# Mutations in a nanobody designed against a bacterial MoaD/ThiS family protein

Target, MoaD/ThiS family protein: MNDTVDQTVEVKVELFGRARIAADRREVTVVVPNRAGARDVAAALLESCPELEGLAVLEDGSGLLESYTLNLNGTTFIGESPVPIEPGDTLLLFSSQAGG

Starting nanobody binder, numbered sequentially along the chain: QVQLQESGGGLVQAGGSLRLSCAASGSISIDDFVGWYRQAPGKEREFVAAISGSDITIYADSVKGRFTISRDNAKNTVYLQMNSLKPEDTAVYYCAVDLSSSKIALYWGQGTQVTVSS

Structure prediction before any mutation:
């Protein structure tokens, strides 16, 4: 029997590439709505890790730079439309730019 | 000097299978994020599959259910098992490694050609 999370949930965001370098860590825990889109995650990332401003996260926190991709649990790419986020979930933030 | 080398590509009939290997040497480790990307002629390089440092696997929708990524830390090697291959899988496949001790975002191999004929 699971408690219903009010409107927010803690979730781990694993960081790769330039985001990892800028944050100087491989992961960060953020608080997001229990239905979250890329916008919500970007805002939460900026709050927890301001080093990502202007790199993976737009300066105003309104979203991710176009060259970044966000995935939930390895199963769902997160775009503008919110998806359910549950306790224990993992988000993965990595560059979609492959070069060339 | 190549420190990240893909192999296992080749020509295969539709419906067939191939296993790609990405072997790392020197200062490159496959303990962290490793991804496979592919580039078909005239197209941009696109994401195929990845395995994170926490062993979470990620697959592009176009390959999910057909491709499996795995790693062998003892051999410092990542594999991409490709089953049920289709002509649209034809591309040069690259592995990319996120080196946690490096200021380089991703380190890339030289690529291996996969050609799937109908």
């Amino acid at each position: 029997m699971n408690d219903t999370v009010d409107q927010t949930v803690e979730v781990k965001v694993e960081l790769f590439g330039r985001a990892r370098i800028a944050a100087d860590r491989r992961e960060v825990t953020v608080v997001v709505p229990n239905r979250a889109g890329a916008r919500d995650v970007a805002a939460a990332l900026l709050e927890s890790c301001p080093e990502l401003e202007g790199l993976a996260v737009l300066e105003d926190g309104s979203g991710l730079l176009e060259s970044y991709t966000l995935n939930l649990n390895g199963t769902t790419f997160i775009g503008e439309s919110p998806v359910p986020i549950e306790p224990g979930d993992t988000l993965l933030l990595f560059s979609s730019q492959a070069g060339g | 000097q190549v420190q990240l080398q893909e192999s296992g590509g080749g020509l295969v009939q539709a419906g067939g299978s191939l296993r790609l290997s990405c072997a790392a040497s020197g200062s490159i480790s496959i303990d962290d994020f490793v991804g496979w990307y592919r580039q078909a002629p005239g197209k941009e390089r696109e994401f195929v599959a990845a395995i994170s440092g926490s062993d979470i696997t990620i697959y592009a929708d176009s390959v999910k259910g057909r491709f499996t990524i795995s790693r062998d830390n003892a051999k410092n090697t990542v594999y991409l098992q490709m089953n049920s291959l289709k002509p649209e899988d034809t591309a040069v496949y690259y592995c990319a490694v996120d080196l946690s001790s490096s200021k380089i975002a991703l380190y890339w191999g030289q690529g291996t050609q996969v050609t799937v004929s109908s």

All structures and effects on binding described here are computed, and none has been tested by experiment.

Mutant 1. For Phe33 to Leu with Ser100 to Asp, predicted binding is lower than for the starting design, which serves as the reference. In the reference, binder Phe33 in CDR1 rests against target Phe16 and Phe94, and the backbone of Ser100 in CDR3 hydrogen-bonds to target Arg20. The mutant has no reliable pose. Leucine may cover the aromatic pair less well, although either mutation could be responsible.

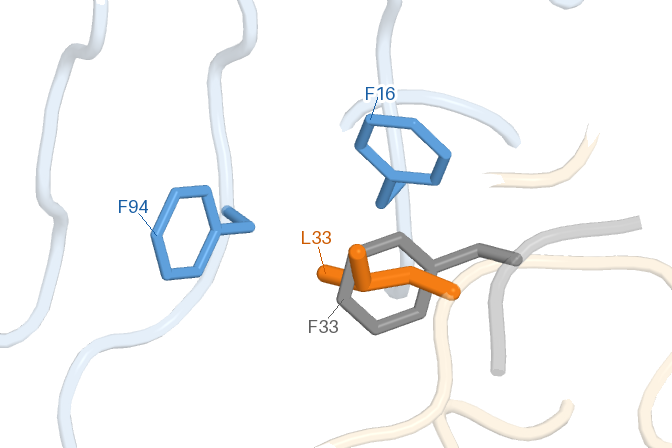
Phe33 to Leu beside target Phe16 and Phe94, with the old side chain gray, the new one orange and target residues blue. These views use one predicted model apiece and draw its polar contacts as dashes; only those that persist from model to model count as bonds in the text.

Mutant 2. Were the binder to take on Phe33 to Thr, Gly53 to Lys and Asp98 to Gln, the expected result would be a loss of binding. Binder Asp98 in CDR3 contacts target Phe16, hydrogen-bonds to the target Gly17 backbone and forms a salt bridge with target Arg20; Gly53 in CDR2 has no consistent partner. The mutant cannot be placed with confidence, plausibly because it surrenders both an aromatic ring and a negative charge.

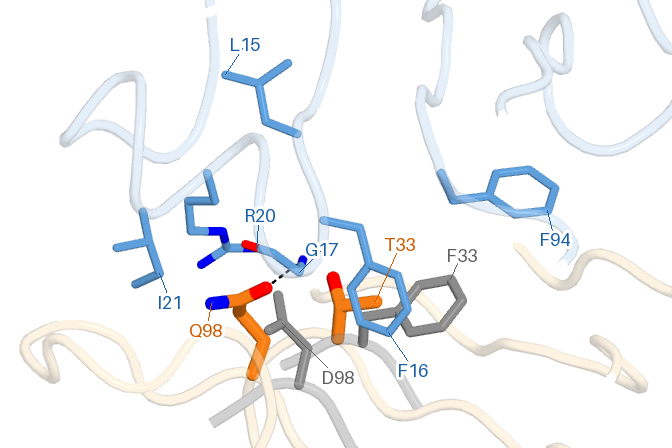
Asp98 to Gln and Phe33 to Thr, with target Phe16, Gly17, Arg20 and Phe94.

Mutant 3. As long as Ile58 to Leu and Lys103 to Arg are included, the binder is predicted to track the reference closely, and the reference is retained. Binder Ile58 in CDR2 lies on target strand residues Asn71, Phe77, Leu92 and Phe94. Leucine, similarly sized and nonpolar, exchanges target Leu92 for Gly74. Binder Lys103 only grazes target Ile21, and arginine finds no lasting partner.

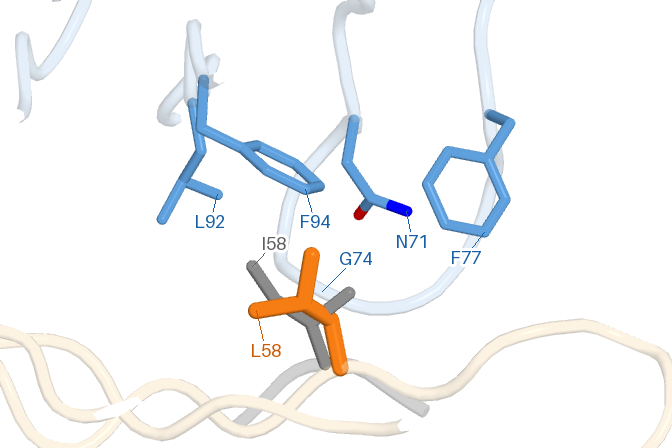
Ile58 to Leu, with target Asn71, Gly74, Phe77, Leu92 and Phe94.

Mutant 4. The variant with Ile58 to Ser, Leu99 to Asp and Ala105 to Leu is expected to bind much more weakly than the reference. No dependable pose emerges. Serine is probably too small and polar for the hydrophobic patch under binder residue 58. The CDR3 mutations could also matter, since the Leu99 backbone bonds to target Arg20 and Ala105 sits against target Gly17 and Arg18.

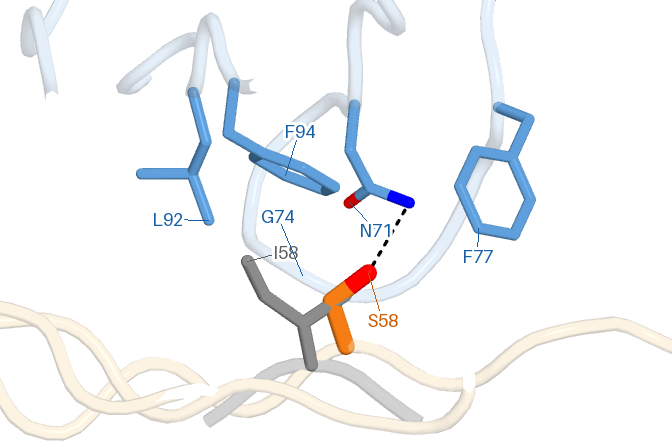
Ile58 to Ser, with target Asn71, Phe77, Leu92 and Phe94.

Mutant 5. Against the target, the variant with Asp32 to Phe and Ile58 to Phe is predicted to perform better than the reference and replaces it. Binder Asp32 in CDR1 scarcely reaches target Arg26, whereas phenylalanine lies against target Phe16, Arg20 and Arg26. An aromatic ring suits both another ring and the flat charged ends of arginines. Binder Phe58 gains target Gly74 but leaves Phe77 and Phe94, so residue 32 is the likelier, though unproven, source of the gain.

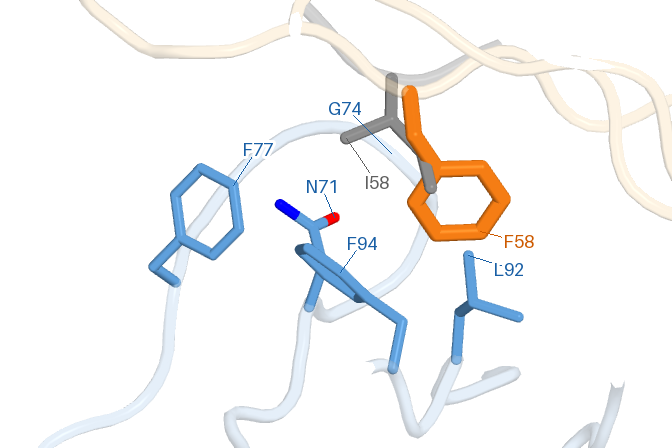
Ile58 to Phe, with target Asn71, Gly74, Phe77, Leu92 and Phe94.

Mutant 6. Computationally, the binder carrying Ile30 to Ser, Phe58 to Ile and Ser100 to Ala binds unfavorably compared with the reference. Binder residue 30 stays off the target, and Ile58 recovers target Phe77 and Phe94. Binder Ala100 contacts target Arg20 but lacks the hydrogen bond that serine makes to target Arg26. The unchanged binder Phe32 also slips off both arginines, which may outweigh a new salt bridge from binder Asp31 to target Arg26.

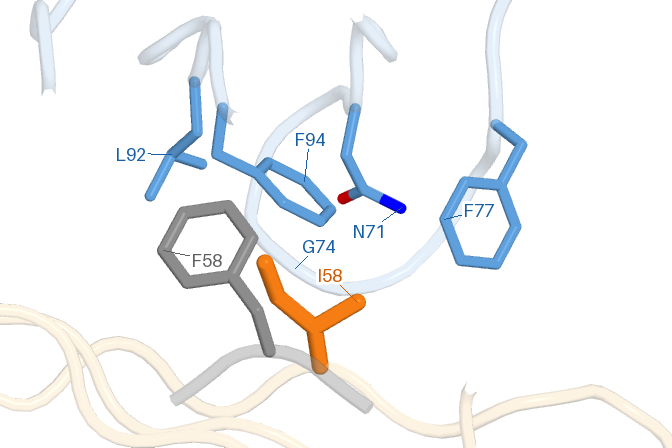
Phe58 to Ile, with target Asn71, Gly74, Phe77, Leu92 and Phe94.

Mutant 7. For Phe32 to Asp, Asp55 to Gly and Phe58 to Ile, modeled binding is lower. This restores the starting sequence except at binder residue 55, which engages the target in neither form. Binder Ile58 regains its original contacts, and Asp32 forms a salt bridge with target Arg26. That charge pair apparently does not make up for a ring spanning target Phe16, Arg20 and Arg26.

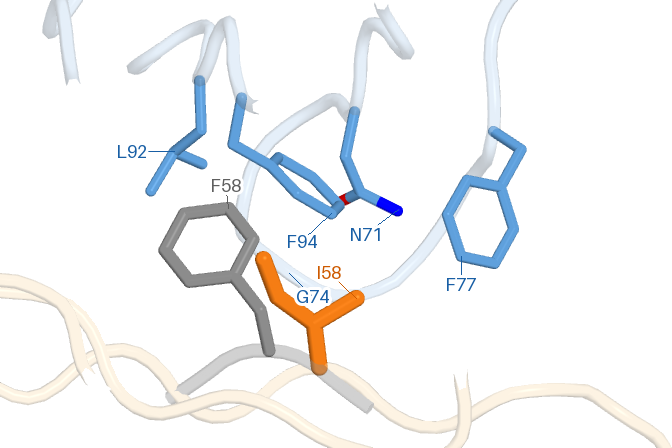
The reversion of Phe58 to Ile, with target Asn71, Phe77, Leu92 and Phe94.

Mutant 8. Were the binder to take on Ser52 to His, Ser54 to Asn and Tyr59 to Leu, a large loss of binding would be expected. Both CDR2 serines hydrogen-bond to target Glu14 in the reference, while binder Tyr59 only brushes target Phe77. Larger side chains may fit poorly beside the glutamate, but the mutant's pose is too uncertain to show this.

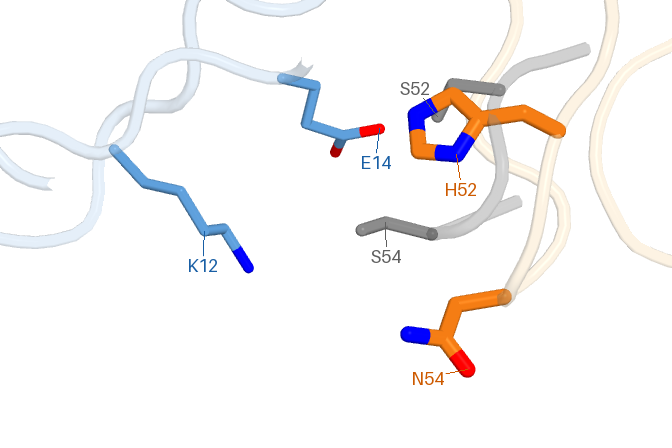
Ser52 to His and Ser54 to Asn, laid onto the reference pose, with target Lys12 and Glu14.

Mutant 9. With Phe32 to Trp, Thr57 to Trp and Asp98 to Glu included, the binder is predicted to underperform the reference. Binder Trp32 keeps the phenylalanine's contacts and adds a hydrogen bond to the target Leu15 backbone. Glu98 preserves the aspartate's interactions, and residue 57 still only skims target Gly74. The backbones of binder Leu99 and Ser100 replace those of Ser101 and Ile104 in bonding to target Arg20. These contacts do not explain the decline.

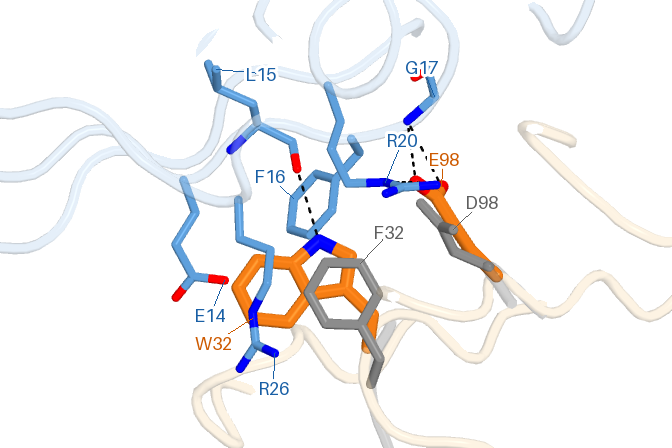
Phe32 to Trp and Asp98 to Glu, with target Leu15, Phe16, Gly17, Arg20 and Arg26.

Mutant 10. The variant with Phe33 to Glu, Asp98 to Lys and Leu106 to Phe is predicted to show far weaker binding than the reference. It yields no trustworthy pose. On the reference geometry, binder Glu33 would bring a charge against target Phe16, and Lys98 would face the like charge of target Arg20; either could be costly. Binder Leu106 in CDR3 has only marginal contact with target Phe16 and Gly100, and its replacement cannot be judged separately.

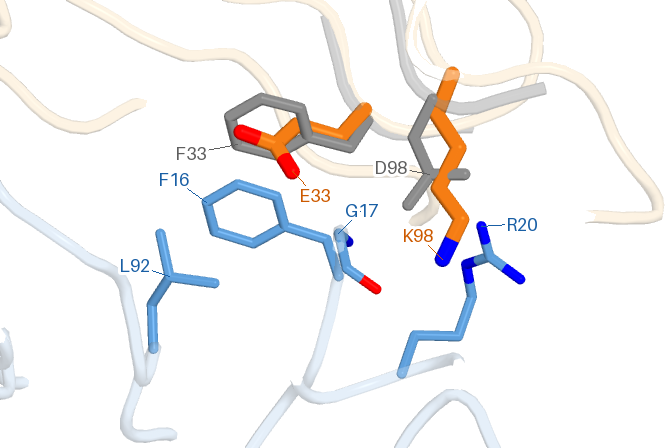
Asp98 to Lys and Phe33 to Glu, laid onto the reference pose, with target Phe16, Gly17 and Arg20.

Mutant 11. The variant with Tyr59 to Phe, Ser100 to Tyr and Ala105 to Pro performs on par with the reference in the model and is not carried forward. Binder Tyr100 trades a hydrogen bond to target Arg26 for packing against it and Arg20. Pro105 adds target Ile21 to the alanine's contacts, and Phe59 loses a faint one with target Phe77. Hydrogen bonds from binder Lys64 and Ile104 disappear, perhaps offsetting the added packing.

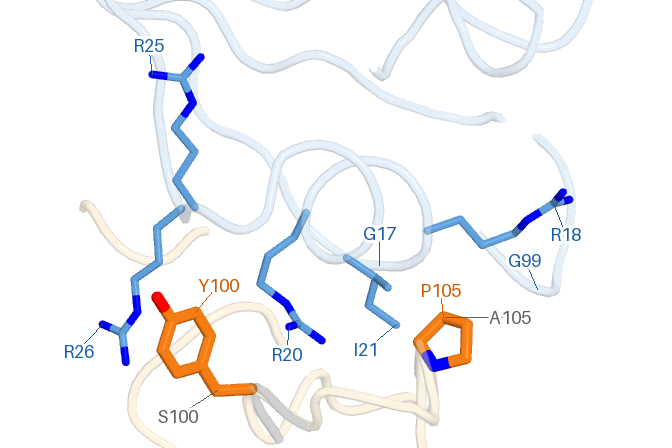
Ala105 to Pro and Ser100 to Tyr, with target Gly17, Arg18, Arg20, Ile21 and Arg26.

Mutant 12. The binder carrying Ser52 to Thr, Phe58 to Ile and Tyr59 to Leu is computed to bind favorably compared with the reference and takes its place. Binder Thr52, with its extra methyl group, contacts target Phe16, while the hydrogen bonds from residues 52 and 54 to target Glu14 are lost. Binder Ile58 covers target Phe77, Leu92 and Phe94, Phe33 regains target Phe94, and Leu59 stays peripheral. Better nonpolar packing is a plausible cause. Ile58 also appears in mutants 6 and 7, both predicted to be weaker, so the combination seems to matter.

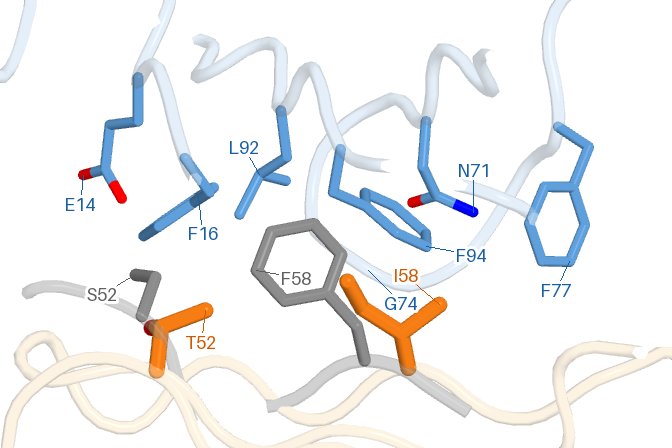
Phe58 to Ile and Ser52 to Thr, with target Glu14, Phe16, Phe77, Leu92 and Phe94.

Mutant 13. For Leu59 to Trp with Ser100 to Tyr, predicted binding is lower. Binder Tyr100 retains the serine's interactions with target Arg20 and Arg26 and adds packing on Arg20. Trp59 hardly meets target Phe77, and neighboring binder Ile58 loses target Leu92. Because Tyr100 is tolerated in mutant 11, the bulky tryptophan is the more likely cause, although the backgrounds differ.

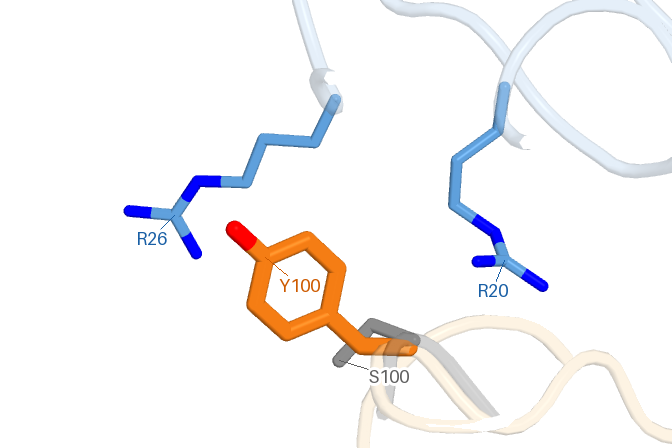
Ser100 to Tyr, with target Arg20 and Arg26.

Mutant 14. Were the binder to take on Ile56 to Tyr, Leu99 to Tyr and Ala105 to Leu, the modeled result would be a loss of binding. In CDR2, Tyr56 keeps target Thr90 and Leu92, reaches target Asn73 and Gly74, and hydrogen-bonds to Thr90. Binder Tyr99 just grazes target Arg20, and Leu105 shifts from target Gly17 toward Ile21. Meanwhile, binder framework residue Phe47 loses its packing and backbone bond with target Ser96, suggesting that local gains come at a cost elsewhere.

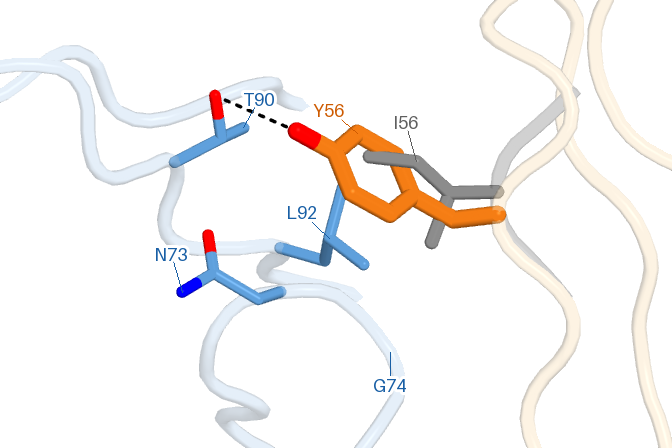
Ile56 to Tyr, with target Asn73, Gly74, Thr90 and Leu92.

Mutant 15. As long as Ser100 to Thr and Lys103 to Leu are included, the binder is expected to match the reference, which is kept. Binder Thr100 still rests on target Arg26, and residue 103 remains at the fringe of target Ile21. Backbone bonds to target Arg20 are lost from binder residues 100 and 102 and gained from Ser101, suggesting that CDR3 can hold this arginine in several ways.

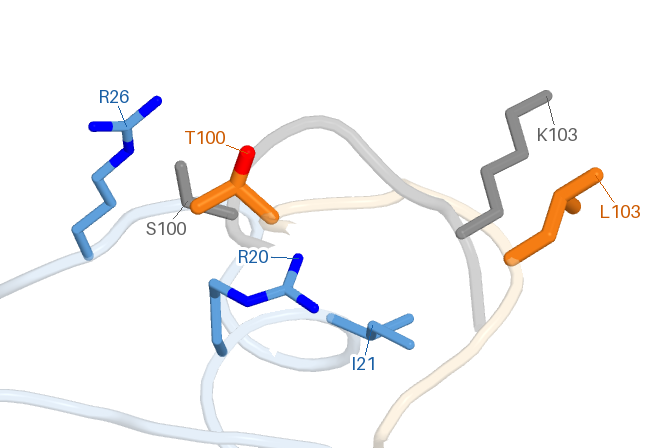
Ser100 to Thr and Lys103 to Leu, with target Arg20, Ile21 and Arg26.

Mutant 16. The variant with Asp31 to Ile, Ala105 to Gly and Leu106 to Phe is predicted to bind more strongly than the reference, and it becomes the new reference. Binder Leu106 merely brushes target Ser95, whereas Phe106 settles on target Phe16 and Gly17, adding another ring around the target's phenylalanine. Gly105 loosens the alanine's contact with target Gly17 and Arg18 and may make room for that ring. Binder residue 31 has no stable contact before or after. The individual contributions are not separated.

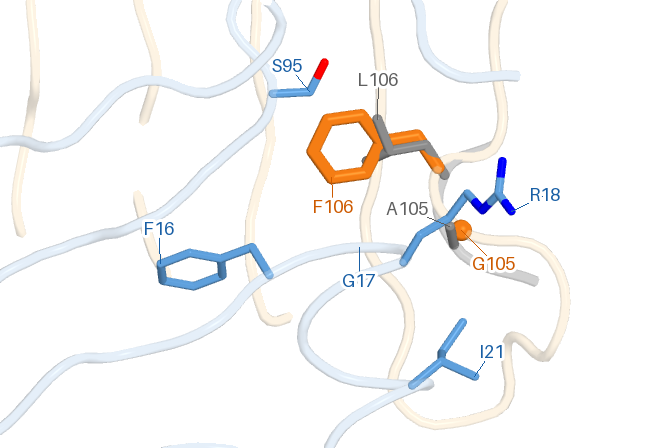
Ala105 to Gly and Leu106 to Phe, with target Phe16, Gly17, Arg18, Ile21 and Ser95.

Mutant 17. Against the target, the variant with Thr52 to Phe, Ser54 to Thr and Ser102 to Pro is predicted to perform worse than the reference. Binder Phe52 extends from target Phe16 to Leu92 and Phe94, while residues 54 and 102 give up slight contacts. Binder Lys103 gains a salt bridge with target Asp24, but Ile56 loses target Leu92 and Lys64 its bond to the target Thr75 backbone. The large ring may displace its neighbors, consistent with His52 in mutant 8.

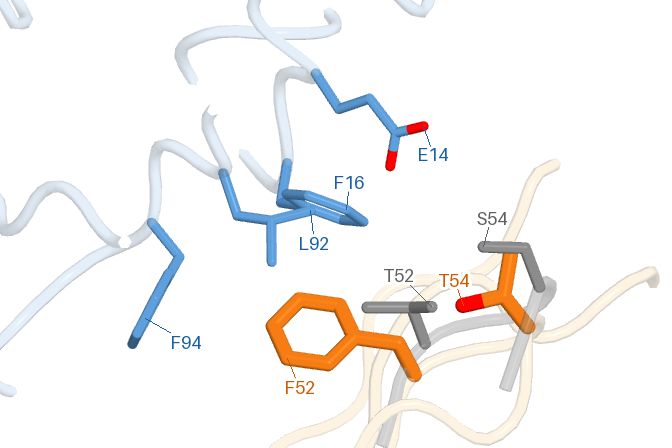
Thr52 to Phe and Ser54 to Thr, with target Glu14, Phe16, Leu92 and Phe94.

Mutant 18. Computationally, the binder carrying Ser54 to Ala, Asp98 to Tyr and Lys103 to Thr binds very unfavorably compared with the reference. Its position on the target is unresolved. Binder Ser54 and Lys103 make only glancing contacts in the reference, so suspicion falls on Tyr98, which is bulky and cannot form the salt bridge with target Arg20.

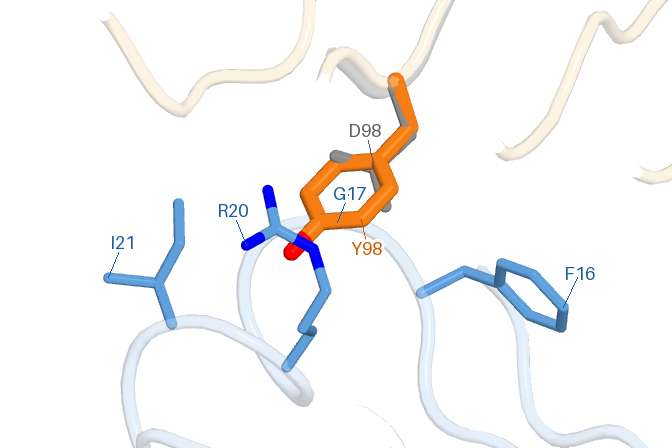
Asp98 to Tyr, laid onto the reference pose, with target Phe16, Gly17, Arg20 and Ile21.

Mutant 19. For Asp98 to Asn with Ser102 to Glu, predicted binding is much lower. Binder Asn98 keeps the hydrogen bond to the target Gly17 backbone but loses the salt bridge with target Arg20, and both it and Phe106 leave target Phe16. Binder residue 102 remains marginal. Since asparagine is close to aspartate in shape, the missing charge is the probable cause.

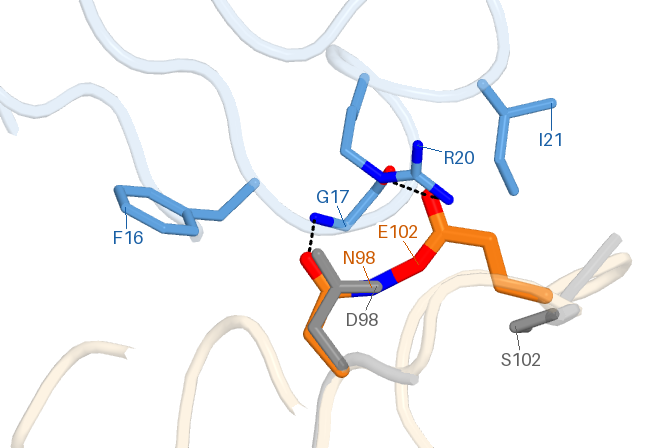
Asp98 to Asn and Ser102 to Glu, with target Phe16, Gly17, Arg20 and Ile21.

The best design is mutant 16, which has a confidently modeled interface and is predicted to bind far better than the starting nanobody. It carries Asp31 to Ile, Asp32 to Phe, Ser52 to Thr, Tyr59 to Leu, Ala105 to Gly and Leu106 to Phe.

Final sequence: QVQLQESGGGLVQAGGSLRLSCAASGSISIIFFVGWYRQAPGKEREFVAAITGSDITILADSVKGRFTISRDNAKNTVYLQMNSLKPEDTAVYYCAVDLSSSKIGFYWGQGTQVTVSS

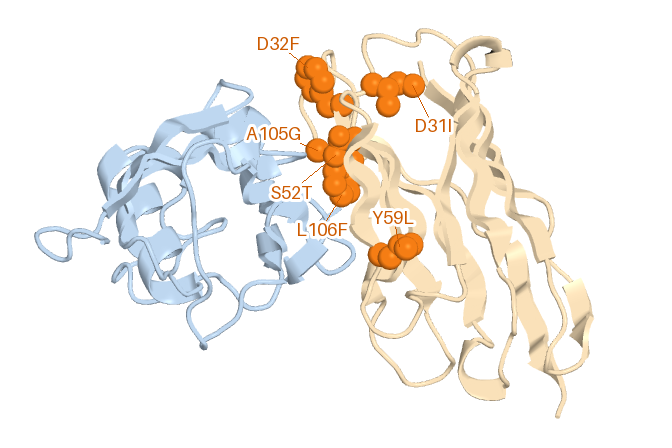
The final complex, with the target pale blue, the binder pale orange and side chains that differ from the start as orange spheres.

The predictions favor a binder that surrounds target Phe16 with phenylalanines at 32, 33 and 106 and a small threonine at 52. They also favor holding target Arg20 with Asp98, the Phe32 ring and the CDR3 backbone. Medium-sized nonpolar residues at binder positions 56 and 58 suit the target's strand surface around Phe77, Leu92 and Phe94. Binder framework residues Tyr37, Arg45, Phe47 and Trp108 engage the target's tail from Ser95 to Ala98, although none was varied.

The same predictions argue against replacing binder Phe33 or Asp98, even with glutamate at 98, and against serine at 58, a ring at 52 or leucine at 105. Binder positions 100 and 103 appear more tolerant. Every mutant combines mutations, so these preferences are inferences, and added contacts alone do not reliably improve predicted binding.